# Substitutions in a nanobody designed against BH0206

Target, the BH0206 protein from Bacillaceae: MAQQQPTVNLNDVVKNHASPPPCDSLLKIDIIEAVKGQATAIWQPDASFVNGVGVVMGGFVSSAADVAMAYAVASILNEKQTFGSIHLHTTFHRPVFPGRVTVIANVKKQGRSVSYVEAELFQRDRLVATSVSSVIIKEIN

Starting nanobody: EVQLVESGGGLVQAGESLRLSCAASGSDLEIVYMGWYRQPPGKQREGVAAIITSSYLRYAESVKGRFAISKANAKNTVYLQMNSLRPEDTAVYYCKVITDEDPYWGQGTQVTVSS

In silico complex, binder last:
Amino acid sequence: MAQQQPTVNLNDVVKNHASPPPCDSLLKIDIIEAVKGQATAIWQPDASFVNGVGVVMGGFVSSAADVAMAYAVASILNEKQTFGSIHLHTTFHRPVFPGRVTVIANVKKQGRSVSYVEAELFQRDRLVATSVSSVIIKEIN
Amino acid sequence: EVQLVESGGGLVQAGESLRLSCAASGSDLEIVYMGWYRQPPGKQREGVAAIITSSYLRYAESVKGRFAISKANAKNTVYLQMNSLRPEDTAVYYCKVITDEDPYWGQGTQVTVSS
């Protein structure tokens, strides 16, 4: 699929209940709140997310973190700005299983062109993963 | 729909303590975040302390060692124990609860610390 200007404003998804990007539905993740650089998401992987050793595949864990961090970043941008990820690094502390995962993302530093954002993932009252990302902020002309 | 009832604010002298409470009520709640924010006079609202899910605690650097957040055994009630209060802790304190569906804010309670 060719790369095109995104058609979904992430702030509208949260603030105005607009339809989310298709990847949110594929991942079964809902963003509950995204304001002032903080996002809270509920991620509900089912059995289809499980890998060959019986836990949710790490790539999906990293993807859930990435989604939450995207909404956190979007919450500090105006309508003339967009962003792109430079890197995504996830540390897996505990296995993740099907069921509810709470994801909390926070923009930790907002630079002029680059922002640093972190996510923490919790399941059954345990910190199961952490993720960090740097994003580049661009003006939309 | 969730309703939040805050209590425990007031006027105290520097060095004294206060305990804030916030009771969340509503149908079958799946609370994933309970916490306190404050808005000092003339400043923006800032985070103070939070419990993520039921056991992961977070504190603003300015209150670590002085404030303690805790949750009642029956859940859905969060407390903020504020010790060694300083004039700069003067603010309207807001309870915030996030469920697996929506965020909710309390109406705020005034805490005033005089020297």

The site spans several target strands, where Ile32, Ile42, Ile104 and Phe122 offer nonpolar surface beside the charged Glu33 and Glu120. Adjoining loops contribute Arg100 and Asp125. Numbering is sequential along each chain, rather than following an antibody scheme.

All structures, and every gain or loss of binding, are computed rather than measured. Each mutant carries substitutions in the nanobody and is compared with the incumbent, the best design so far.

## The CDR2 flank and the CDR3 loop

Arg58 forms a salt bridge with target Glu120, close to target Lys108, and Pro103 rests on target Glu33. What follows from arginine 58 to methionine with proline 103 to aspartate?

Prediction: The mutant ranks far lower, with no reliable pose. Methionine cannot form the bridge, and aspartate could repel Glu33, so either may be responsible.

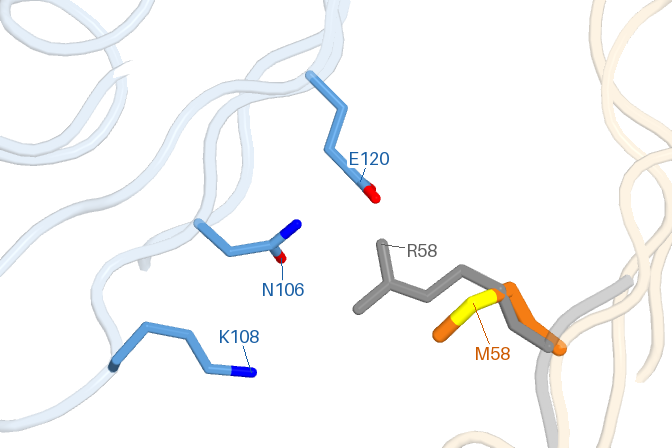
Arginine 58 to methionine, overlaid on the earlier pose by target Lys108 and Glu120, with the old side chain gray, the new one orange and target residues blue. Only one of the repeated predictions is pictured each time, with dashes for its possible hydrogen bonds; the description keeps to bonds found in a majority of the models.

Asp100 lies against target Ile42. What does aspartate 100 to glutamate do?

Prediction: It is tolerated, and the incumbent stays. The longer side chain forms a salt bridge with target Arg100, perhaps merely trading one contact for another.

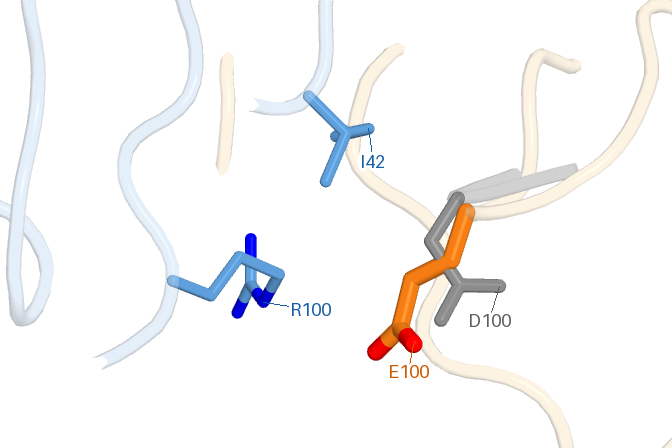
Aspartate 100 to glutamate, with target Ile42 and Arg100.

Arg58 pairs with target Glu120, while Glu101 only grazes target Ile32. How does arginine 58 to asparagine fare alongside glutamate 101 to asparagine?

Prediction: Computed binding goes down sharply, and the pose is uncertain. The lost salt bridge is the likelier cause, though neither substitution is tested alone.

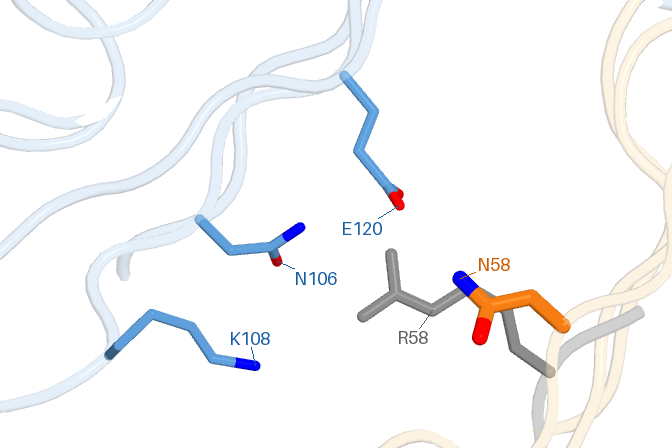
Arginine 58 to asparagine, near target Lys108 and Glu120.

Asp102 also just brushes target Ile32. What comes of aspartate 102 to tyrosine?

Prediction: The mutant ranks about level and is not kept. The ring makes equally little contact, suggesting that this position lies at the margin of the interface.

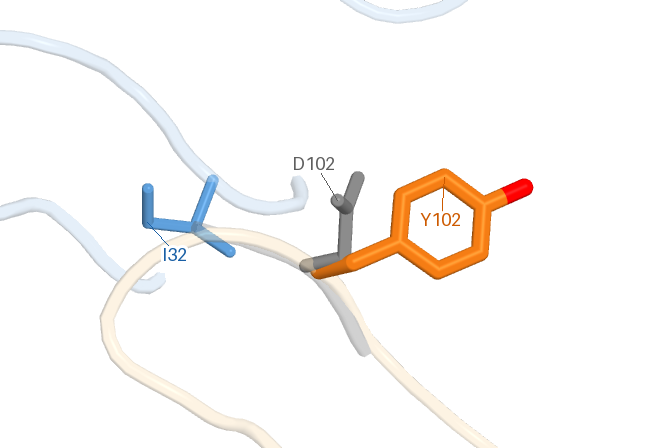
Aspartate 102 to tyrosine, beside target Ile32.

## Around target Phe122 and the neighbouring strands

Ile52 sits against target Ile104 and Phe122, and Asp100 against target Ile42. What is the effect of isoleucine 52 to tryptophan plus aspartate 100 to isoleucine?

Prediction: The pair is severely damaging, leaving no dependable pose. Tryptophan may crowd a patch that isoleucine already fills, and losing the acid near target Arg100 could also matter.

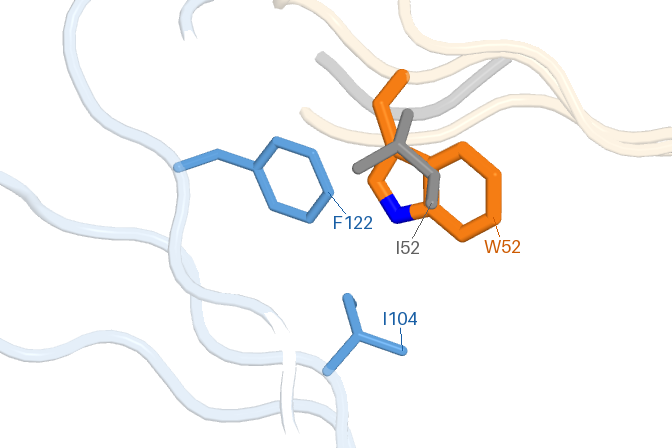
Isoleucine 52 to tryptophan, overlaid on the earlier pose by target Ile104 and Phe122.

Tyr33 skims target Gln38, while Thr53 touches target Phe122 and hydrogen-bonds to target Asp125. What about tyrosine 33 to aspartate with threonine 53 to glycine?

Prediction: This mutant comes out far behind and cannot be placed with confidence. Glycine gives up threonine's side-chain contacts, and aspartate may be costly to bury near target Ile104.

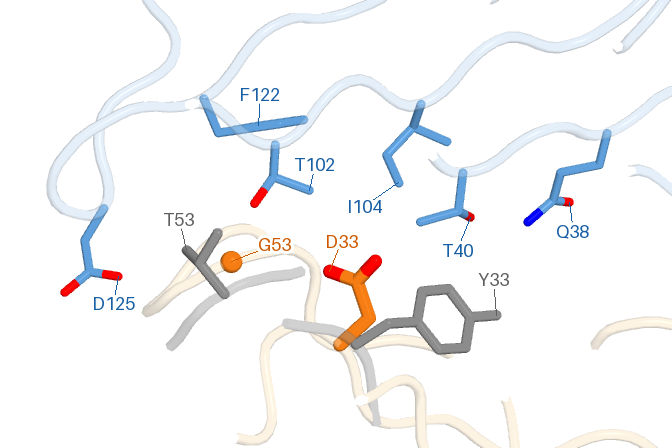
Tyrosine 33 to aspartate and threonine 53 to glycine, overlaid on the earlier pose by target Gln38, Ile104, Phe122 and Asp125.

Lys96 makes a salt bridge with target Glu33, and Asp100 meets target Ile42. Where does lysine 96 to alanine with aspartate 100 to valine leave the design?

Prediction: It ranks lower, with a doubtful pose. Any nonpolar contact from valine apparently fails to repay the loss of the two charges.

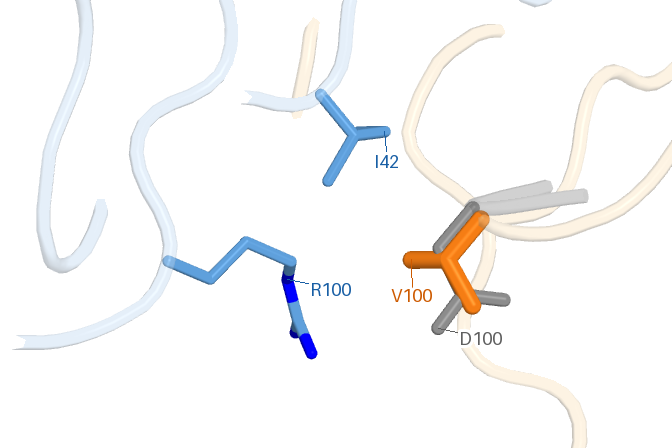
Aspartate 100 to valine, with target Ile42 and Arg100.

Thr53 lies between target Phe122 and Asp125, contacting both. How does threonine 53 to tyrosine do alone?

Prediction: The modelled interaction gets much weaker, and no convincing pose emerges. A broad, rigid ring probably fits poorly against this target loop.

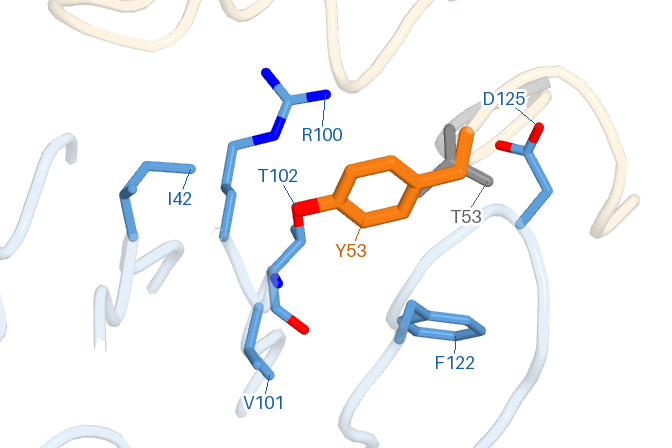
Threonine 53 to tyrosine, overlaid on the earlier pose by target Thr102, Phe122 and Asp125.

Ser54 hydrogen-bonds to target Asp125 through both backbone and side chain, and Arg58 pairs with target Glu120. What results from serine 54 to glycine with arginine 58 to lysine?

Prediction: Computed binding falls steeply, and the pose is unresolved. Since lysine keeps the positive charge, suspicion rests more on glycine, which removes a hydroxyl and may loosen CDR2.

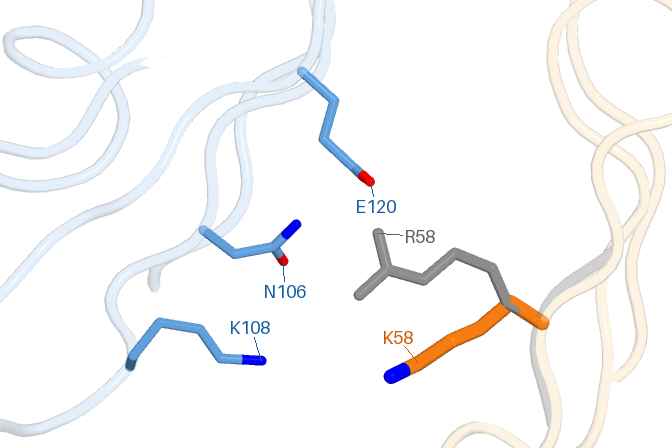
Arginine 58 to lysine, overlaid on the earlier pose by target Lys108 and Glu120.

## Target Ile42, Thr102 and the Asp125 loop

Val32 nestles against target Ile42 and Thr102, while Tyr33 hardly reaches target Gln38. What happens with valine 32 to alanine and tyrosine 33 to phenylalanine?

Prediction: The mutant ranks far lower and has no trustworthy pose. Alanine may leave a gap over the target strands, although the missing tyrosine hydroxyl could contribute.

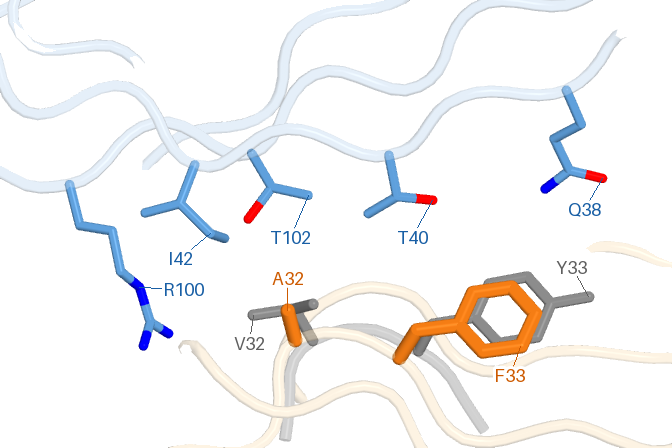
Valine 32 to alanine and tyrosine 33 to phenylalanine, with target Gln38, Ile42 and Thr102.

Ser54 bonds to target Asp125, and Tyr56 lies on target Phe122 while hydrogen-bonding to target Glu120. How do serine 54 to isoleucine and tyrosine 56 to valine fare together?

Prediction: They are highly damaging, and the placement is unreliable. Two hydroxyls and an aromatic ring disappear, probably stripping CDR2 of both polar and nonpolar contacts.

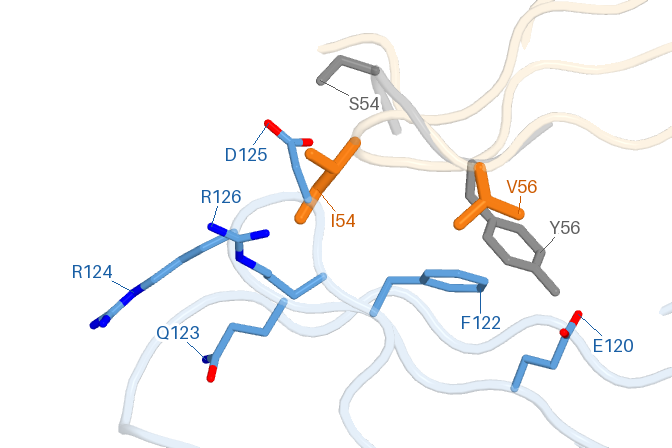
Serine 54 to isoleucine and tyrosine 56 to valine, overlaid on the earlier pose by target Glu120, Phe122 and Asp125.

Thr53 touches target Phe122 and bonds to target Asp125. What does threonine 53 to glutamate bring?

Prediction: It is advantageous, and the mutant becomes the incumbent. Glu53 hydrogen-bonds to target Thr102 and lies against Phe122 and Asp125, despite sharing the latter's charge. Elsewhere, binder Val32 gains contact with target Arg100, and binder Tyr37 bonds to target Gln38. A slender, flexible side chain with a polar tip seems to reach partners that threonine cannot, without tyrosine's bulk.

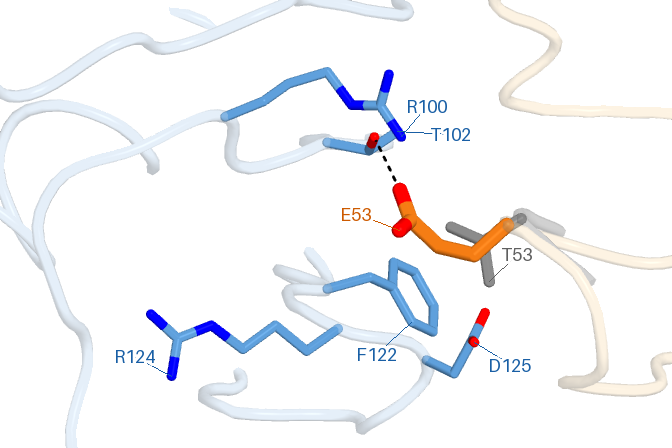
Threonine 53 to glutamate, among target Arg100, Thr102, Phe122 and Asp125.

Val32 now touches target Ile42, Arg100 and Thr102, and Pro103 rests on target Glu33. What follows from valine 32 to aspartate with proline 103 to tryptophan?

Prediction: The modelled interaction becomes far weaker, with no clear pose. Aspartate puts a charge against nonpolar Ile42, while tryptophan may crowd or reshape CDR3.

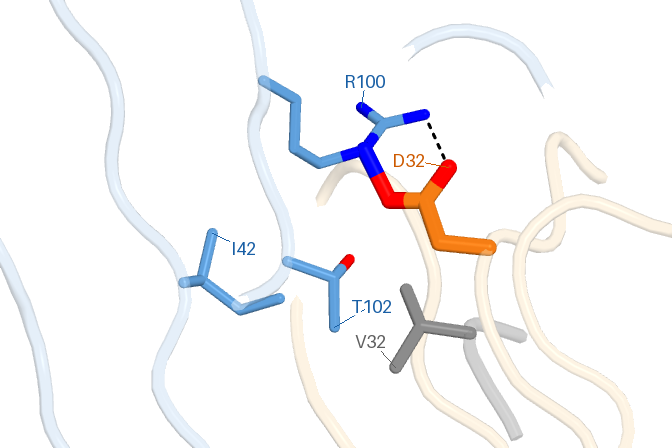
Valine 32 to aspartate, with target Ile42, Arg100 and Thr102.

## The acidic target residues and the strands between them

Lys96 pairs with target Glu33, and Glu101 grazes target Ile32. What is the result of lysine 96 to tyrosine plus glutamate 101 to methionine?

Prediction: The mutant falls far behind, its pose uncertain. Both mutants lacking Lys96 rank lower, which suggests its salt bridge matters, though each carries a second substitution.

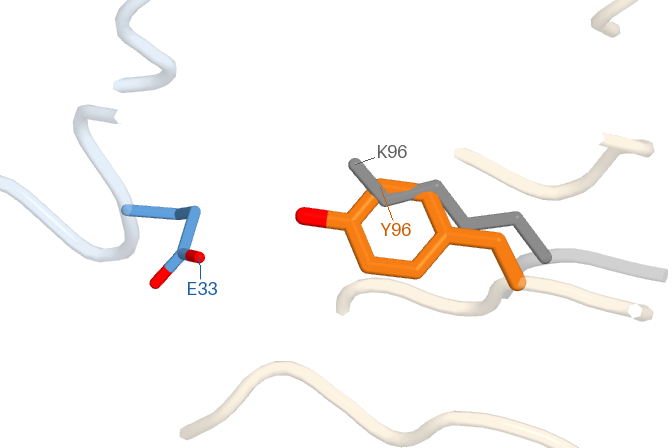
Lysine 96 to tyrosine, beside target Glu33.

Leu29 has no lasting contact with the target, and Arg58 pairs with target Glu120. How does leucine 29 to alanine do with arginine 58 to lysine?

Prediction: Computed binding goes up, and both substitutions enter the incumbent. Lys58 keeps the salt bridge and Ala29 makes no steady contact, so the contacts do not explain the gain. Lysine is evidently acceptable here, which points further to Gly54 in the earlier pairing.

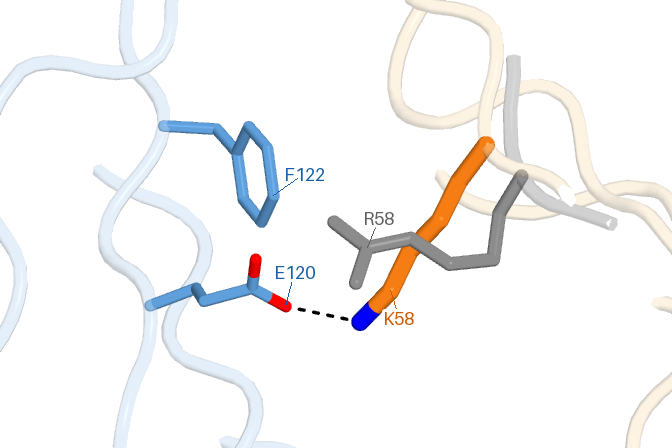
Arginine 58 to lysine, with target Glu120 and Phe122.

In this incumbent, Glu53 forms a salt bridge with target Arg100, hydrogen-bonds to target Thr102 and the backbone of Arg124 and Asp125, and touches Phe122 and Gln123. Asp100 meets target Ile42. What about glutamate 53 to threonine with aspartate 100 to tyrosine?

Prediction: The mutant ranks much lower, without a credible pose. Reverting presumably dismantles the glutamate's network, but earlier designs had a defined pose with Thr53, so tyrosine may share the blame.

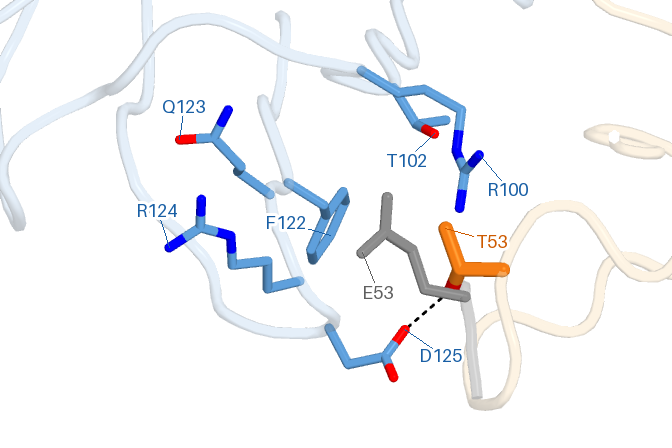
Glutamate 53 to threonine, among target Arg100, Thr102, Phe122, Arg124 and Asp125.

Tyr33 now just brushes target Ile104, as Glu101 does target Ile32. What comes of tyrosine 33 to isoleucine with glutamate 101 to lysine?

Prediction: The pair comes out ahead and is carried forward. Ile33 settles against Ile104, while Lys101 remains peripheral. Better nonpolar fit is a plausible reason, though reversing a charge in the acidic CDR3 might also help near target Glu33.

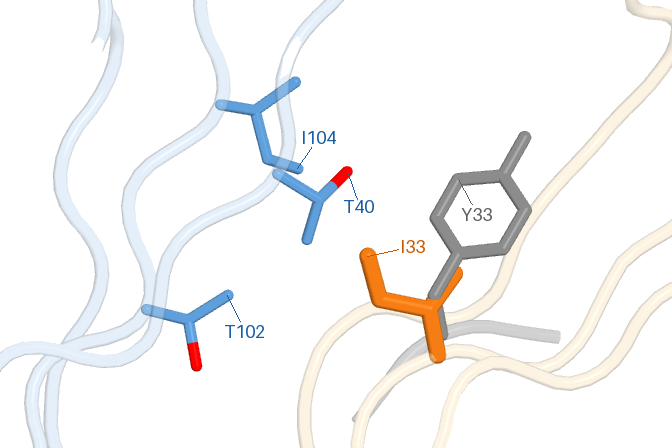
Tyrosine 33 to isoleucine, with target Thr40, Thr102 and Ile104.

Ser55 hydrogen-bonds through its backbone to target Asp125. What does serine 55 to aspartate do?

Prediction: The modelled interaction gets weaker, and the incumbent stays. The backbone bond survives, but the new carboxylate presses against Asp125, and binder Ser54 loses a hydrogen bond to that residue. Repulsion between the acids is the likely cause.

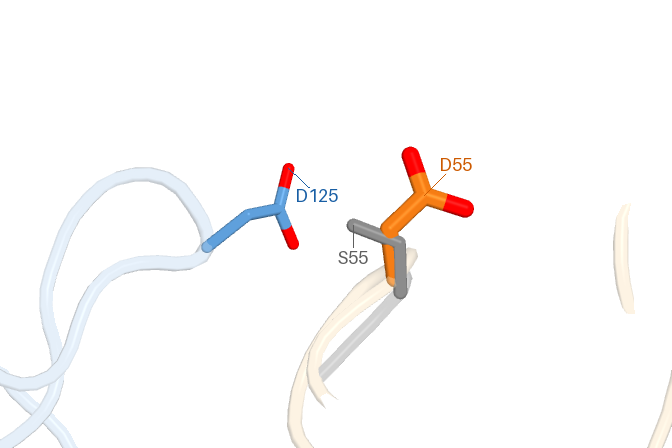
Serine 55 to aspartate, beside target Asp125.

## The resulting complex

The best design carries leucine 29 to alanine, tyrosine 33 to isoleucine, threonine 53 to glutamate, arginine 58 to lysine and glutamate 101 to lysine. It ranks far higher than the start, with a confidently predicted interface.

Final nanobody: EVQLVESGGGLVQAGESLRLSCAASGSDAEIVIMGWYRQPPGKQREGVAAIIESSYLKYAESVKGRFAISKANAKNTVYLQMNSLRPEDTAVYYCKVITDKDPYWGQGTQVTVSS

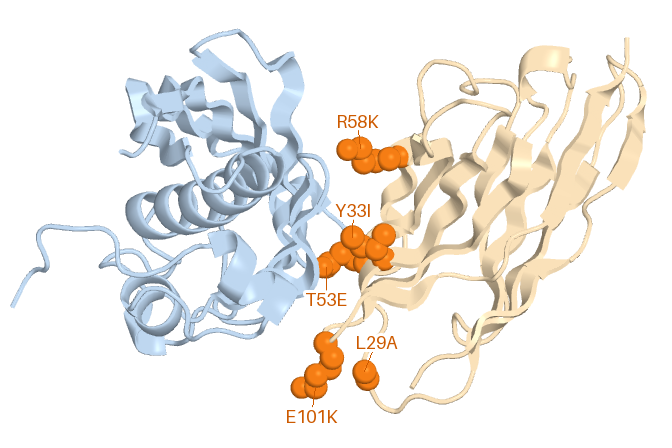
The whole final complex, with the target pale blue, the binder pale orange and side chains that differ from the start as orange spheres.

## What this target wants from a binder

The predictions favor medium-sized, branched nonpolar side chains over the target strands: binder Val32 on Ile42 and Thr102, Ile33 on Ile104, Ile52 on Ile104 and Phe122, and Ile98 on Ile32 and Thr40. Binder Tyr56 adds a ring against target Phe122 and Leu127.

Around this core, they favor complementary charges: binder Glu30 with target Arg100, Lys58 with target Glu120, and Lys96 with target Glu33, where binder Pro103 also rests. The best-isolated gain is glutamate at binder position 53, bonding to target Thr102 and the Arg124 backbone. Small, neutral serines at 54 and 55 suit target Asp125.

The clearest things to avoid are tyrosine at binder position 53 and aspartate at 55. Paired substitutions also argue, less directly, against losing the positive charge at 58 or 96, shrinking or charging Val32, enlarging Ile52, replacing Ser54 or Pro103, and exchanging the acid at 100 for a hydrophobic side chain.